Edits to an antibody Fv against the ribosomal RNA methyltransferase RrmJ/FtsJ

The target is RrmJ/FtsJ from an unclassified Desulfotomaculum, possibly a single domain of it: MINIFLDDLREPPEDFVLVKTVEECIEKLKNNQVDILSLDYDLGNGQLTGYDLVKWLVSNHLYPNVIILHSMSRSGRESMLALLEANKPGRVRVLNRGRVY

The starting Fv, numbered sequentially along each chain, is: VH: DVQLQESGPSLVKPSQTLSLTCSVTGDSITNGLWSWIRKFPGNRLEYMGYVRSSENSKYNPSLKSRISITRDTSKNQYYLDLNSVTTEDTATYYCANGALDYWGQGTLVTVSA VL: DIVLTQSPATLSVTPGNSVSLSCRASQSDIFMVHWYQQKSHESPRLLIKYASRRASGIPSRFRGRGRGTRFRLSINSVETEDFGMYFCQQSQNLLATFGGGTKLEIK

Predicted structure:
Amino acid sequence: MINIFLDDLREPPEDFVLVKTVEECIEKLKNNQVDILSLDYDLGNGQLTGYDLVKWLVSNHLYPNVIILHSMSRSGRESMLALLEANKPGRVRVLNRGRVY
Amino acid sequence: DVQLQESGPSLVKPSQTLSLTCSVTGDSITNGLWSWIRKFPGNRLEYMGYVRSSENSKYNPSLKSRISITRDTSKNQYYLDLNSVTTEDTATYYCANGALDYWGQGTLVTVSA
Amino acid sequence: DIVLTQSPATLSVTPGNSVSLSCRASQSDIFMVHWYQQKSHESPRLLIKYASRRASGIPSRFRGRGRGTRFRLSINSVETEDFGMYFCQQSQNLLATFGGGTKLEIK
Repeated sequence: MINIFLDDLREPPEDFVLVKTVEECIEKLKNNQVDILSLDYDLGNGQLTGYDLVKWLVSNHLYPNVIILHSMSRSGRESMLALLEANKPGRVRVLNRGRVY
Repeated sequence: DVQLQESGPSLVKPSQTLSLTCSVTGDSITNGLWSWIRKFPGNRLEYMGYVRSSENSKYNPSLKSRISITRDTSKNQYYLDLNSVTTEDTATYYCANGALDYWGQGTLVTVSA
Repeated sequence: DIVLTQSPATLSVTPGNSVSLSCRASQSDIFMVHWYQQKSHESPRLLIKYASRRASGIPSRFRGRGRGTRFRLSINSVETEDFGMYFCQQSQNLLATFGGGTKLEIK
């Protein structure tokens, strides 16, 4: 089981695998059992966003155990949170780091 | 690296059930998705479906009433059952991992009276 | 279902020349498109992932491009080992689909 940190700029926390794009994140999700997925919203110019990843998770019913929304974008976090809370199974926990504390 | 190998009969009679095994080494089948694909005469590929740990299998709608994909984590194996076969099910059957970057060698199954 | 339509069905080419293969998706905003090569009596081999990223060990003469509904695989200076079948595949949905294939054959 692995933990994934989706971010184009920041270094990952200890024991997290860094991916910088939605496509790389999806590849990891398809080939691994994922415990924690920590998401940024803005992944750089011309790239898909963390919201695009959340849409993909919802449409394919492929969830980690825990999703952390670590983006500094308030509107990005709110969009991702709303979509996840409307669709996720009850076993999946979502933590909004910018709002939970 | 992940290795996958298909096993099972090479000849099945019409109306019978085609049953295949995929044996996986180099990874646990609890990690991610595990797939079955077939290639028909004429080189058309069809994705048949997948199994994943702790959740239901998903199947190609064209096969939905006839197909079952199951697993045995203690043997690190997963299985294909295709019911009520016809000659149109004659194909080479492959197992593959979730990202479809590791494939078995394939096994030809002929459906013939 | 996302339908992938490949064209042409067959390409005849003299080694050393370049070719381009087409894959068109029935749905817009597709970003999880991949390309496979399959030679006779072999399993499919992943060439290109995410439309444009070469898989490990794939020669640079293979290039992919595209986004949305239109995807292309280019093979620059075709070598004799390149003849065989080429398939596009989508994983936008976990239930993948494949294109009908393009046969690359010697002219």

All structures and changes in binding described here come from prediction, not measurement.

The first mutant, heavy N31R/G32A, is predicted to weaken binding. Both CDR-H1 residues originally just graze the target's loop around N32. Heavy R31 now hydrogen-bonds to target N32, and heavy A32 rests against target N31 and N32. However, hydrogen bonds from heavy A99 and light Y50 disappear, as does light M32's contact with target E23, perhaps outweighing the gains. The starting design remains the running best.

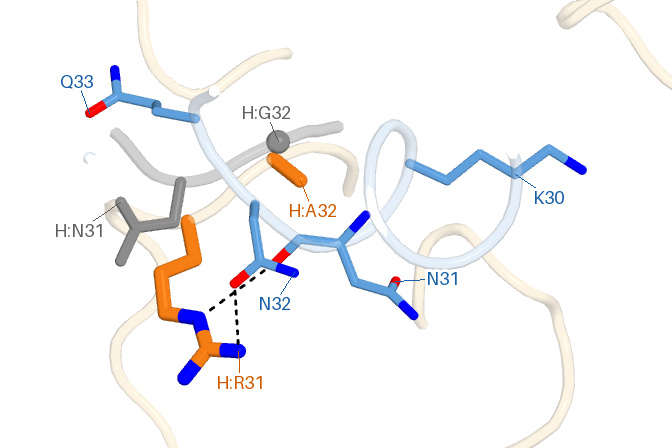
Heavy N31R/G32A near target K30, N31, N32 and Q33, with old side chains gray, new ones orange and target residues blue. These views use one predicted model apiece and draw its polar contacts as dashes; some don't hold up in repeat predictions, and the text doesn't count them.

Heavy G32S with light F31I is expected to reduce affinity. The serine touches target N31, but in CDR-L1 the isoleucine keeps no lasting contact where phenylalanine lay against target V22, E23, I26 and L48. A shorter, branched side chain may not reach this largely hydrophobic patch. Light M32 and Y50 also lose contacts, and both edits are dropped.

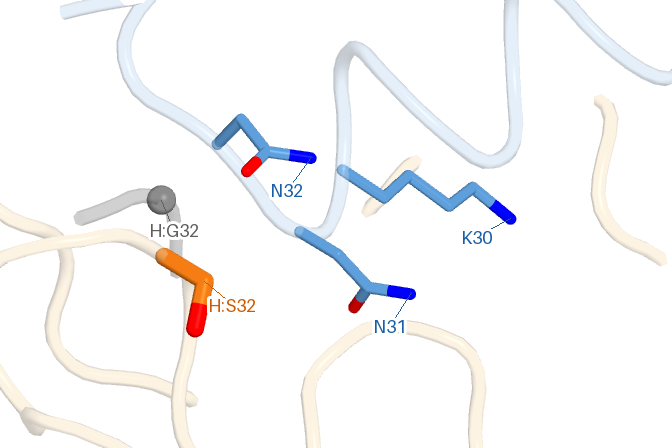
Heavy G32S beside target K30, N31 and N32.

Light Y50F/Q92T is predicted to strengthen binding. In CDR-L2, phenylalanine gives up tyrosine's hydrogen bonds to target E27 and the E23 backbone but still lies against both glutamates. Burying a hydroxyl costs it its bonds to water, so those hydrogen bonds may have been worth little. In CDR-L3, threonine keeps a backbone hydrogen bond to target W56 and loses the one to N60. Light S91 gains a backbone bond to target K30, while light F31 leaves target V22. The pair joins the running best.

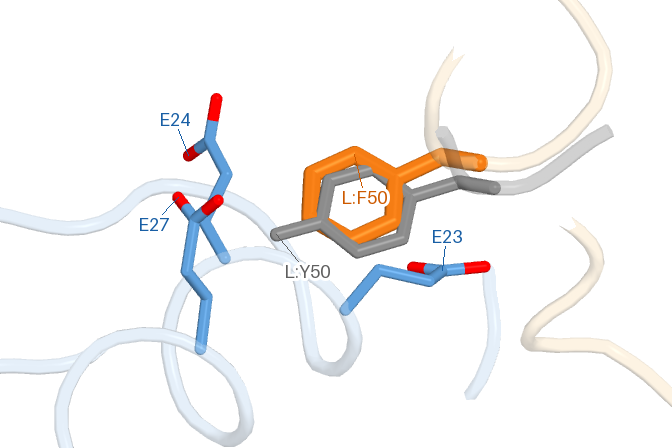
Light Y50F with target E23, E24 and E27.

For heavy G32S/R52K, the predicted effect is deleterious. The serine hydrogen-bonds to target K30 and N31, the CDR-H2 lysine keeps arginine's contact with target L62 and bonds to the target's N32 backbone, and heavy N31 gains backbone bonds. A salt bridge between heavy E55 and target R91 is lost, but the contacts do not clearly explain the result. Neither edit is kept.

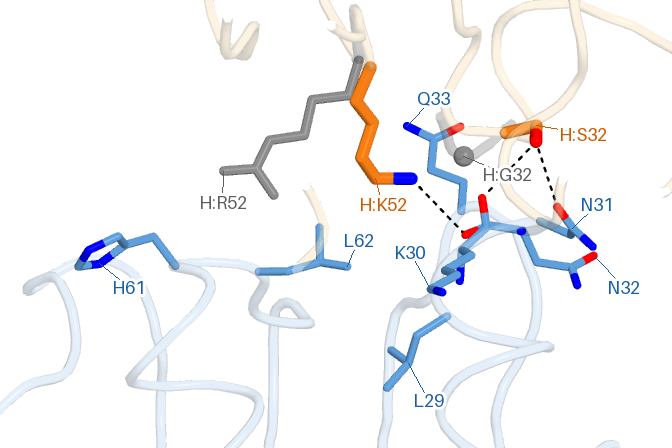
Heavy G32S/R52K with target L29 through Q33, H61 and L62.

Combining heavy S57A with light M32L is expected to enhance affinity. Heavy position 57, in CDR-H2, makes no persistent contact either way. The CDR-L1 leucine retains methionine's contacts with target E23 and I26 and also reaches W56, although light S91 loses its backbone bond to target K30. A less flexible hydrophobic side chain plausibly suits this spot, but an indirect contribution from the alanine cannot be excluded. Both edits enter the running best.

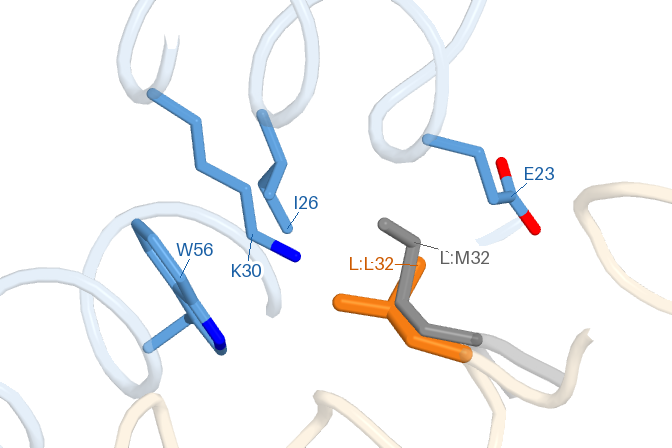
Light M32L among target E23, I26, K30 and W56.

Heavy D27N/R52M with light F50T is predicted to diminish binding sharply. Heavy position 27, in CDR-H1, loses a faint contact with target N31. Methionine still touches target L62 but lacks the hydrogen bond that arginine makes to the target's H61 backbone in the running best. Threonine reaches target E23 but not E27, and light L32 leaves target W56. Losing the ring's broad surface is a possible cause, and the mutant is set aside.

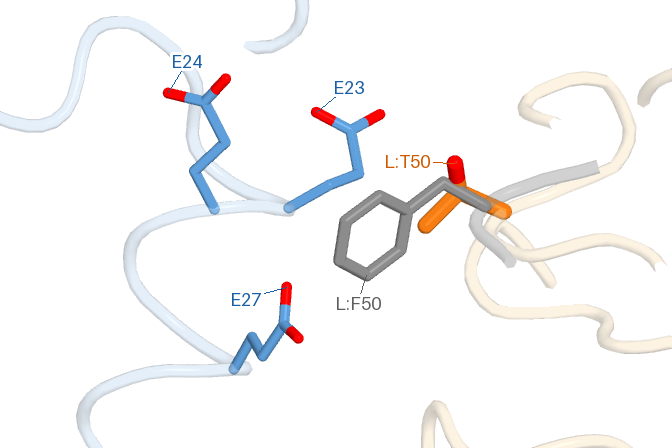
Light F50T facing target E23, E24 and E27.

The mutant light F31L/T92R is predicted to weaken binding. Arginine makes the same backbone hydrogen bonds to target W56 and N60 that threonine makes in the running best. Leucine, like isoleucine earlier, fails to replace light F31, here giving up target I26, L48 and W56, and light L32 also loses W56. Hydrophobicity alone seems insufficient at light position 31. The running best is unchanged.

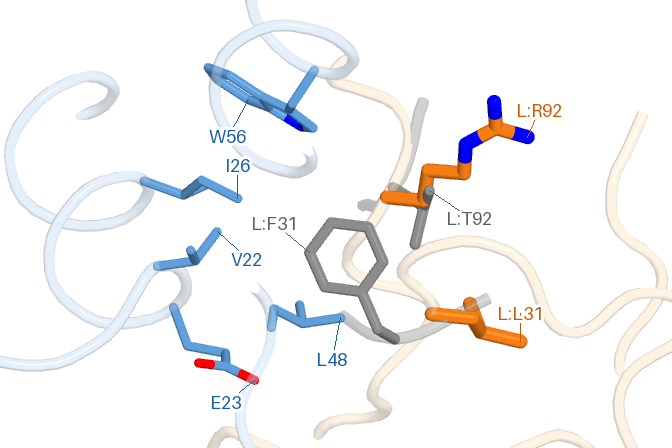
Light F31L/T92R near target V22, E23, I26, L48 and W56.

A large drop in affinity is expected for light N93G/L94M, in CDR-L3. Glycine trades a glancing contact with target N60 for a backbone bond to K30. Methionine keeps leucine's contacts with target K30, W56 and L62 but loses N60, backbone bond included. Heavy R52, light L32 and light S91 lose contacts too, suggesting that the more flexible pair unsettles the loop and its neighbors. These edits are discarded.

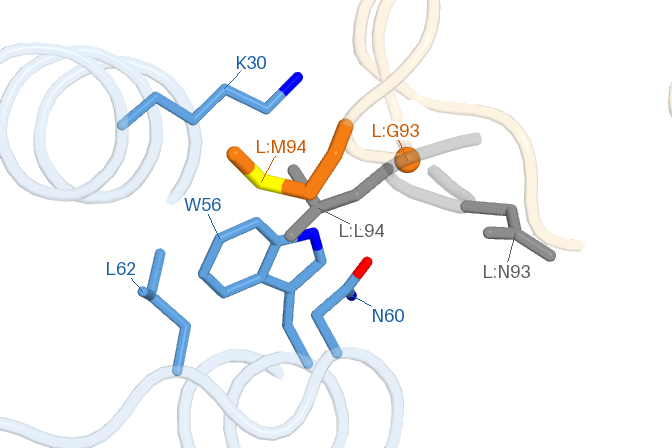
Light N93G/L94M with target K30, W56, N60 and L62.

Heavy G32S paired with light F50L is predicted to be strongly deleterious. Serine again touches target N31, heavy N31 gains backbone bonds, and heavy D101 no longer sits near the like-charged target E27. These changes look helpful, but leucine, like threonine before it, reaches target E23 without E27. The missing ring is a likely cause, though heavy G32S may share the blame. Neither edit is retained.

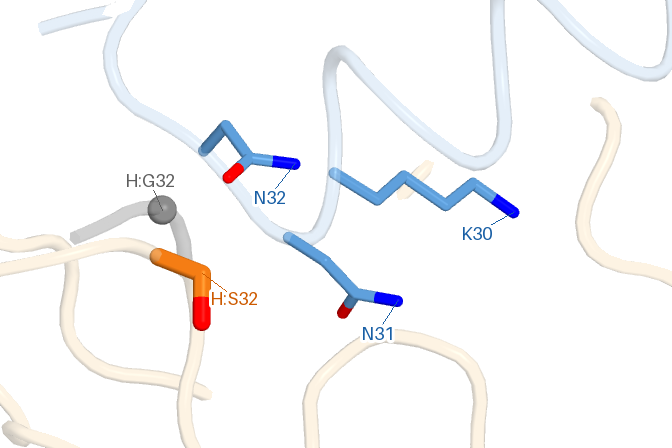
Heavy G32S next to target K30, N31 and N32.

Heavy R52N/A99S/D101T is predicted to boost binding. In CDR-H3, serine keeps alanine's backbone hydrogen bond to target N31 and adds a side-chain bond. Threonine makes no lasting contact but removes the negative charge beside target E27. Together these may outweigh the loss of arginine's contacts with target H61 and L62, and of light L32's with target W56. The three edits pass into the running best, their separate effects unknown.

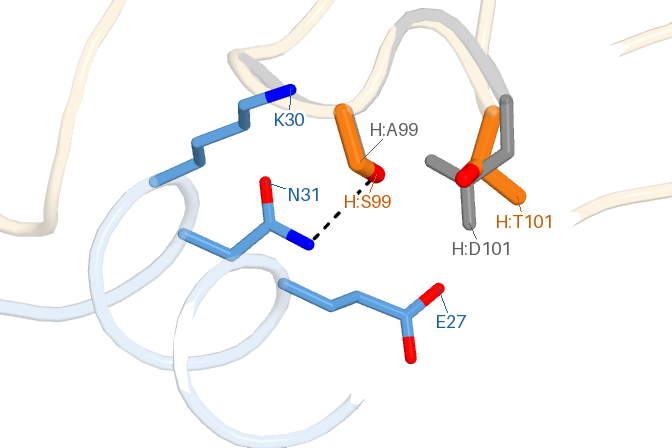
Heavy A99S/D101T near target E27, K30 and N31.

With heavy N31I/G32R and light F31M, binding is predicted to weaken greatly. Isoleucine forms a backbone bond with target Q33, and arginine bonds to the target's N31 backbone. Methionine loses the patch that light F31 covered, while light D29 and I30 pick up target K55, and I30 also target D52. Heavy S99 and light S91 lose hydrogen bonds, and light L32 leaves target E23. The new peripheral contacts apparently cannot replace the central ones, and the edits are dropped.

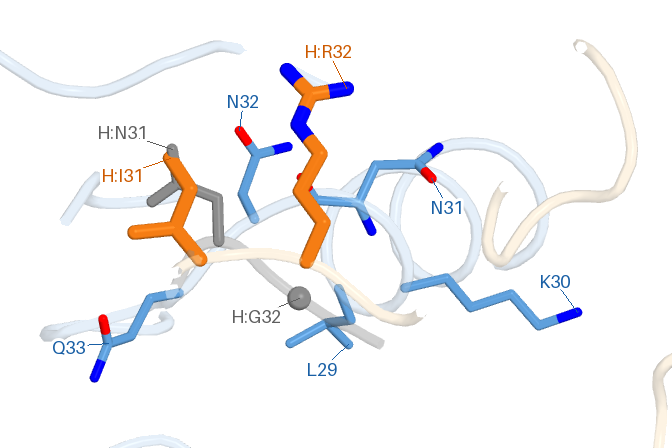
Heavy N31I/G32R alongside target L29 through Q33.

Light F50Y/T92Q, restoring two starting residues, is expected to reduce affinity. Tyrosine regains its hydrogen bonds to target E23 and E27, but its ring lies only against E23, whereas light F50 now spans target E23, E24 and E27. Glutamine makes the same backbone bonds as threonine, and contact with target W56 passes from light F31 to L32. This agrees with the earlier, opposite exchange, so light F50 and T92 stay.

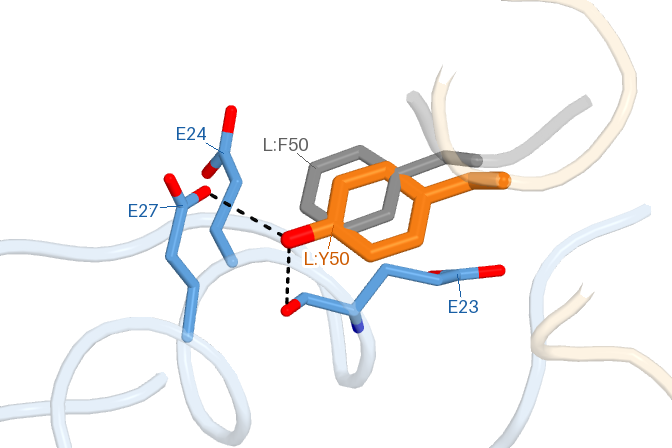
Light F50Y against target E23, E24 and E27.

Another double reversion, light L32M/F50Y, is predicted to diminish binding markedly. Methionine touches target I26 but loses E23. Tyrosine bonds to the target's E23 backbone and gives up E24 and E27. Heavy S53 gains contact with target Q33, apparently poor compensation for thinner coverage of the helix. The running best stands.

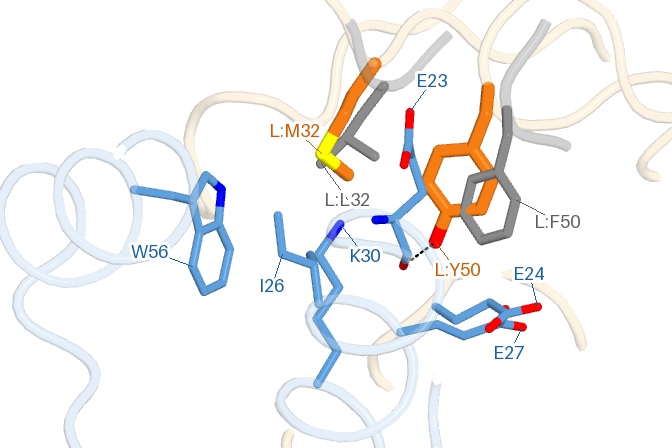
Light L32M/F50Y with target E23, E24, I26, E27, K30 and W56.

Heavy D27Y with light L32D is expected to reduce affinity substantially. Tyrosine turns a faint contact into hydrogen bonds with target N31 and N32, and light R53 bonds to target T21. Aspartate forms a salt bridge with target K30 but abandons E23 and I26, while light F31 loses target W56. A charge in this hydrophobic spot near target glutamates probably costs more than the bridge returns. Both edits are rejected.

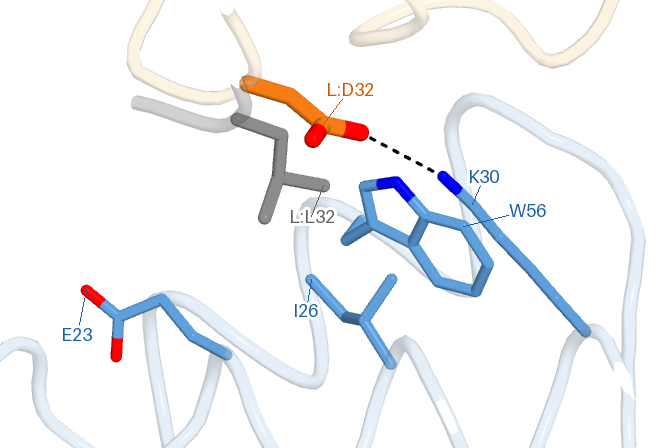
Light L32D among target E23, I26, K30 and W56.

Light F50Y/R53T/T92Q is predicted to be highly deleterious. Tyrosine and glutamine behave as in light F50Y/T92Q, while threonine removes CDR-L2's salt bridge to target E24. Light L32 also loses target E23. Only R53T separates this mutant from that milder loss, so the arginine appears valuable, probably for its charge. Nothing is carried forward.

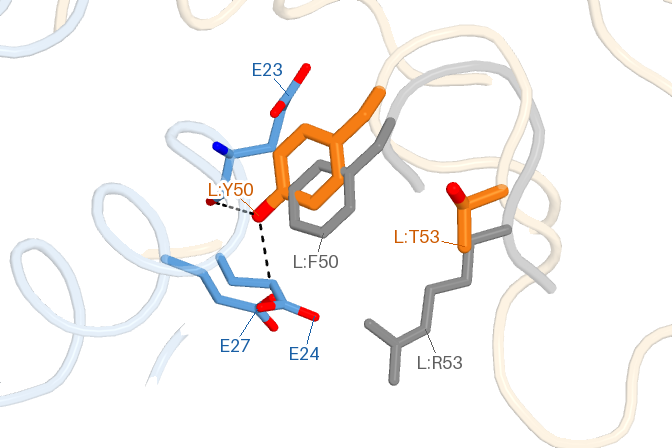
Light F50Y/R53T facing target E23, E24 and E27.

For light S91G/T92V/L94D, binding is predicted to weaken severely. The original residues hydrogen-bond to target K30, W56 and N60, and leucine nestles among these and L62. The mutant cannot be placed reliably on the target, so its contacts are unknown. Putting a charge in leucine's hydrophobic niche is one plausible cause. The running best is retained.

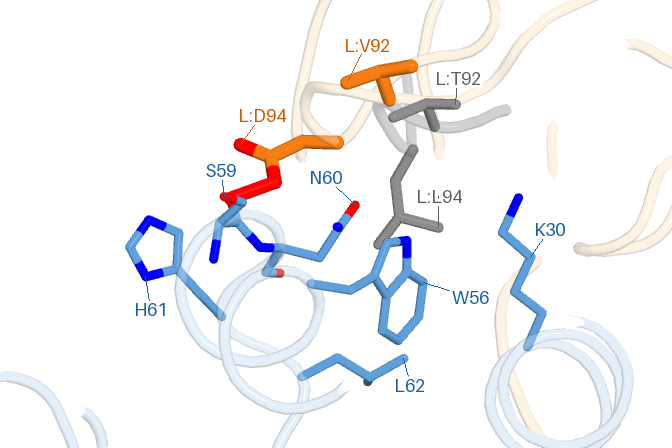
Light T92V/L94D with target K30, W56 and S59 through L62.

Heavy L33E with light F50H/T92E is expected to reduce affinity greatly. The Fv is modelled in a different position. Heavy residue 33, in CDR-H1, exchanges its side-chain contact and backbone bond with target K30 for hydrogen bonds to target S73, R74 and S75. Histidine moves to target A82, and light E92 meets target Y51 and K55. Adding acids may disfavor the original, glutamate-rich site. These edits are not adopted.

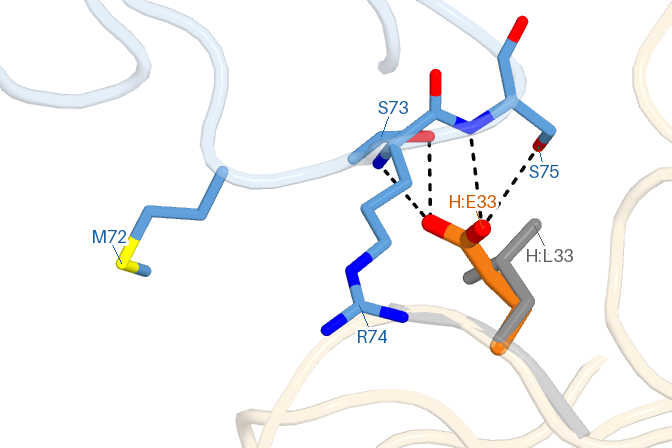
Heavy L33E near target M72, S73, R74 and S75, with the old binder laid onto the new pose.

The best design overall carries heavy R52N/S57A/A99S/D101T and light M32L/Y50F/Q92T. It has a confidently modelled interface and is predicted to bind far more strongly than the start. Its sequence is: VH: DVQLQESGPSLVKPSQTLSLTCSVTGDSITNGLWSWIRKFPGNRLEYMGYVNSSENAKYNPSLKSRISITRDTSKNQYYLDLNSVTTEDTATYYCANGSLTYWGQGTLVTVSA VL: DIVLTQSPATLSVTPGNSVSLSCRASQSDIFLVHWYQQKSHESPRLLIKFASRRASGIPSRFRGRGRGTRFRLSINSVETEDFGMYFCQQSTNLLATFGGGTKLEIK

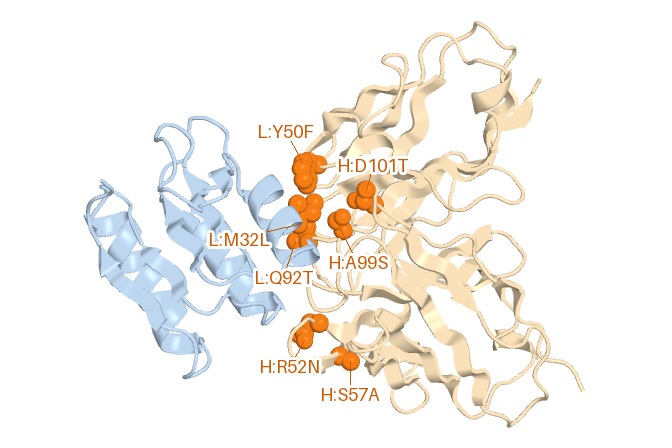
The final complex, with the target pale blue, the binder pale orange and side chains that differ from the start as orange spheres.

Along the target helix bearing E23, E24 and E27, the predictions favor a plain aromatic ring, light F50, flanked by positive charges: light R53 pairs with target E24, and framework light K49, never varied, with target E27. For the hydrophobic surface of target I26, L48 and W56, they favor phenylalanine at light 31 and leucine at light 32. Light L94 fills the niche among target K30, W56, N60 and L62, supported by backbone bonds from light T92. Target K30 is also held by heavy L33 and light S91, and target N31 by the heavy G98 backbone and the small, polar heavy S99. A neutral residue at heavy 101 avoids facing target E27 with a like charge.

Since the edits came in groups, most single-position preferences are inferences. The predictions argue against losing either light-chain phenylalanine, adding acids at light 32, light 94 or heavy 33, and enlarging heavy G32. Above all, they favor preserving close hydrophobic contact over trading it for extra hydrogen bonds or salt bridges.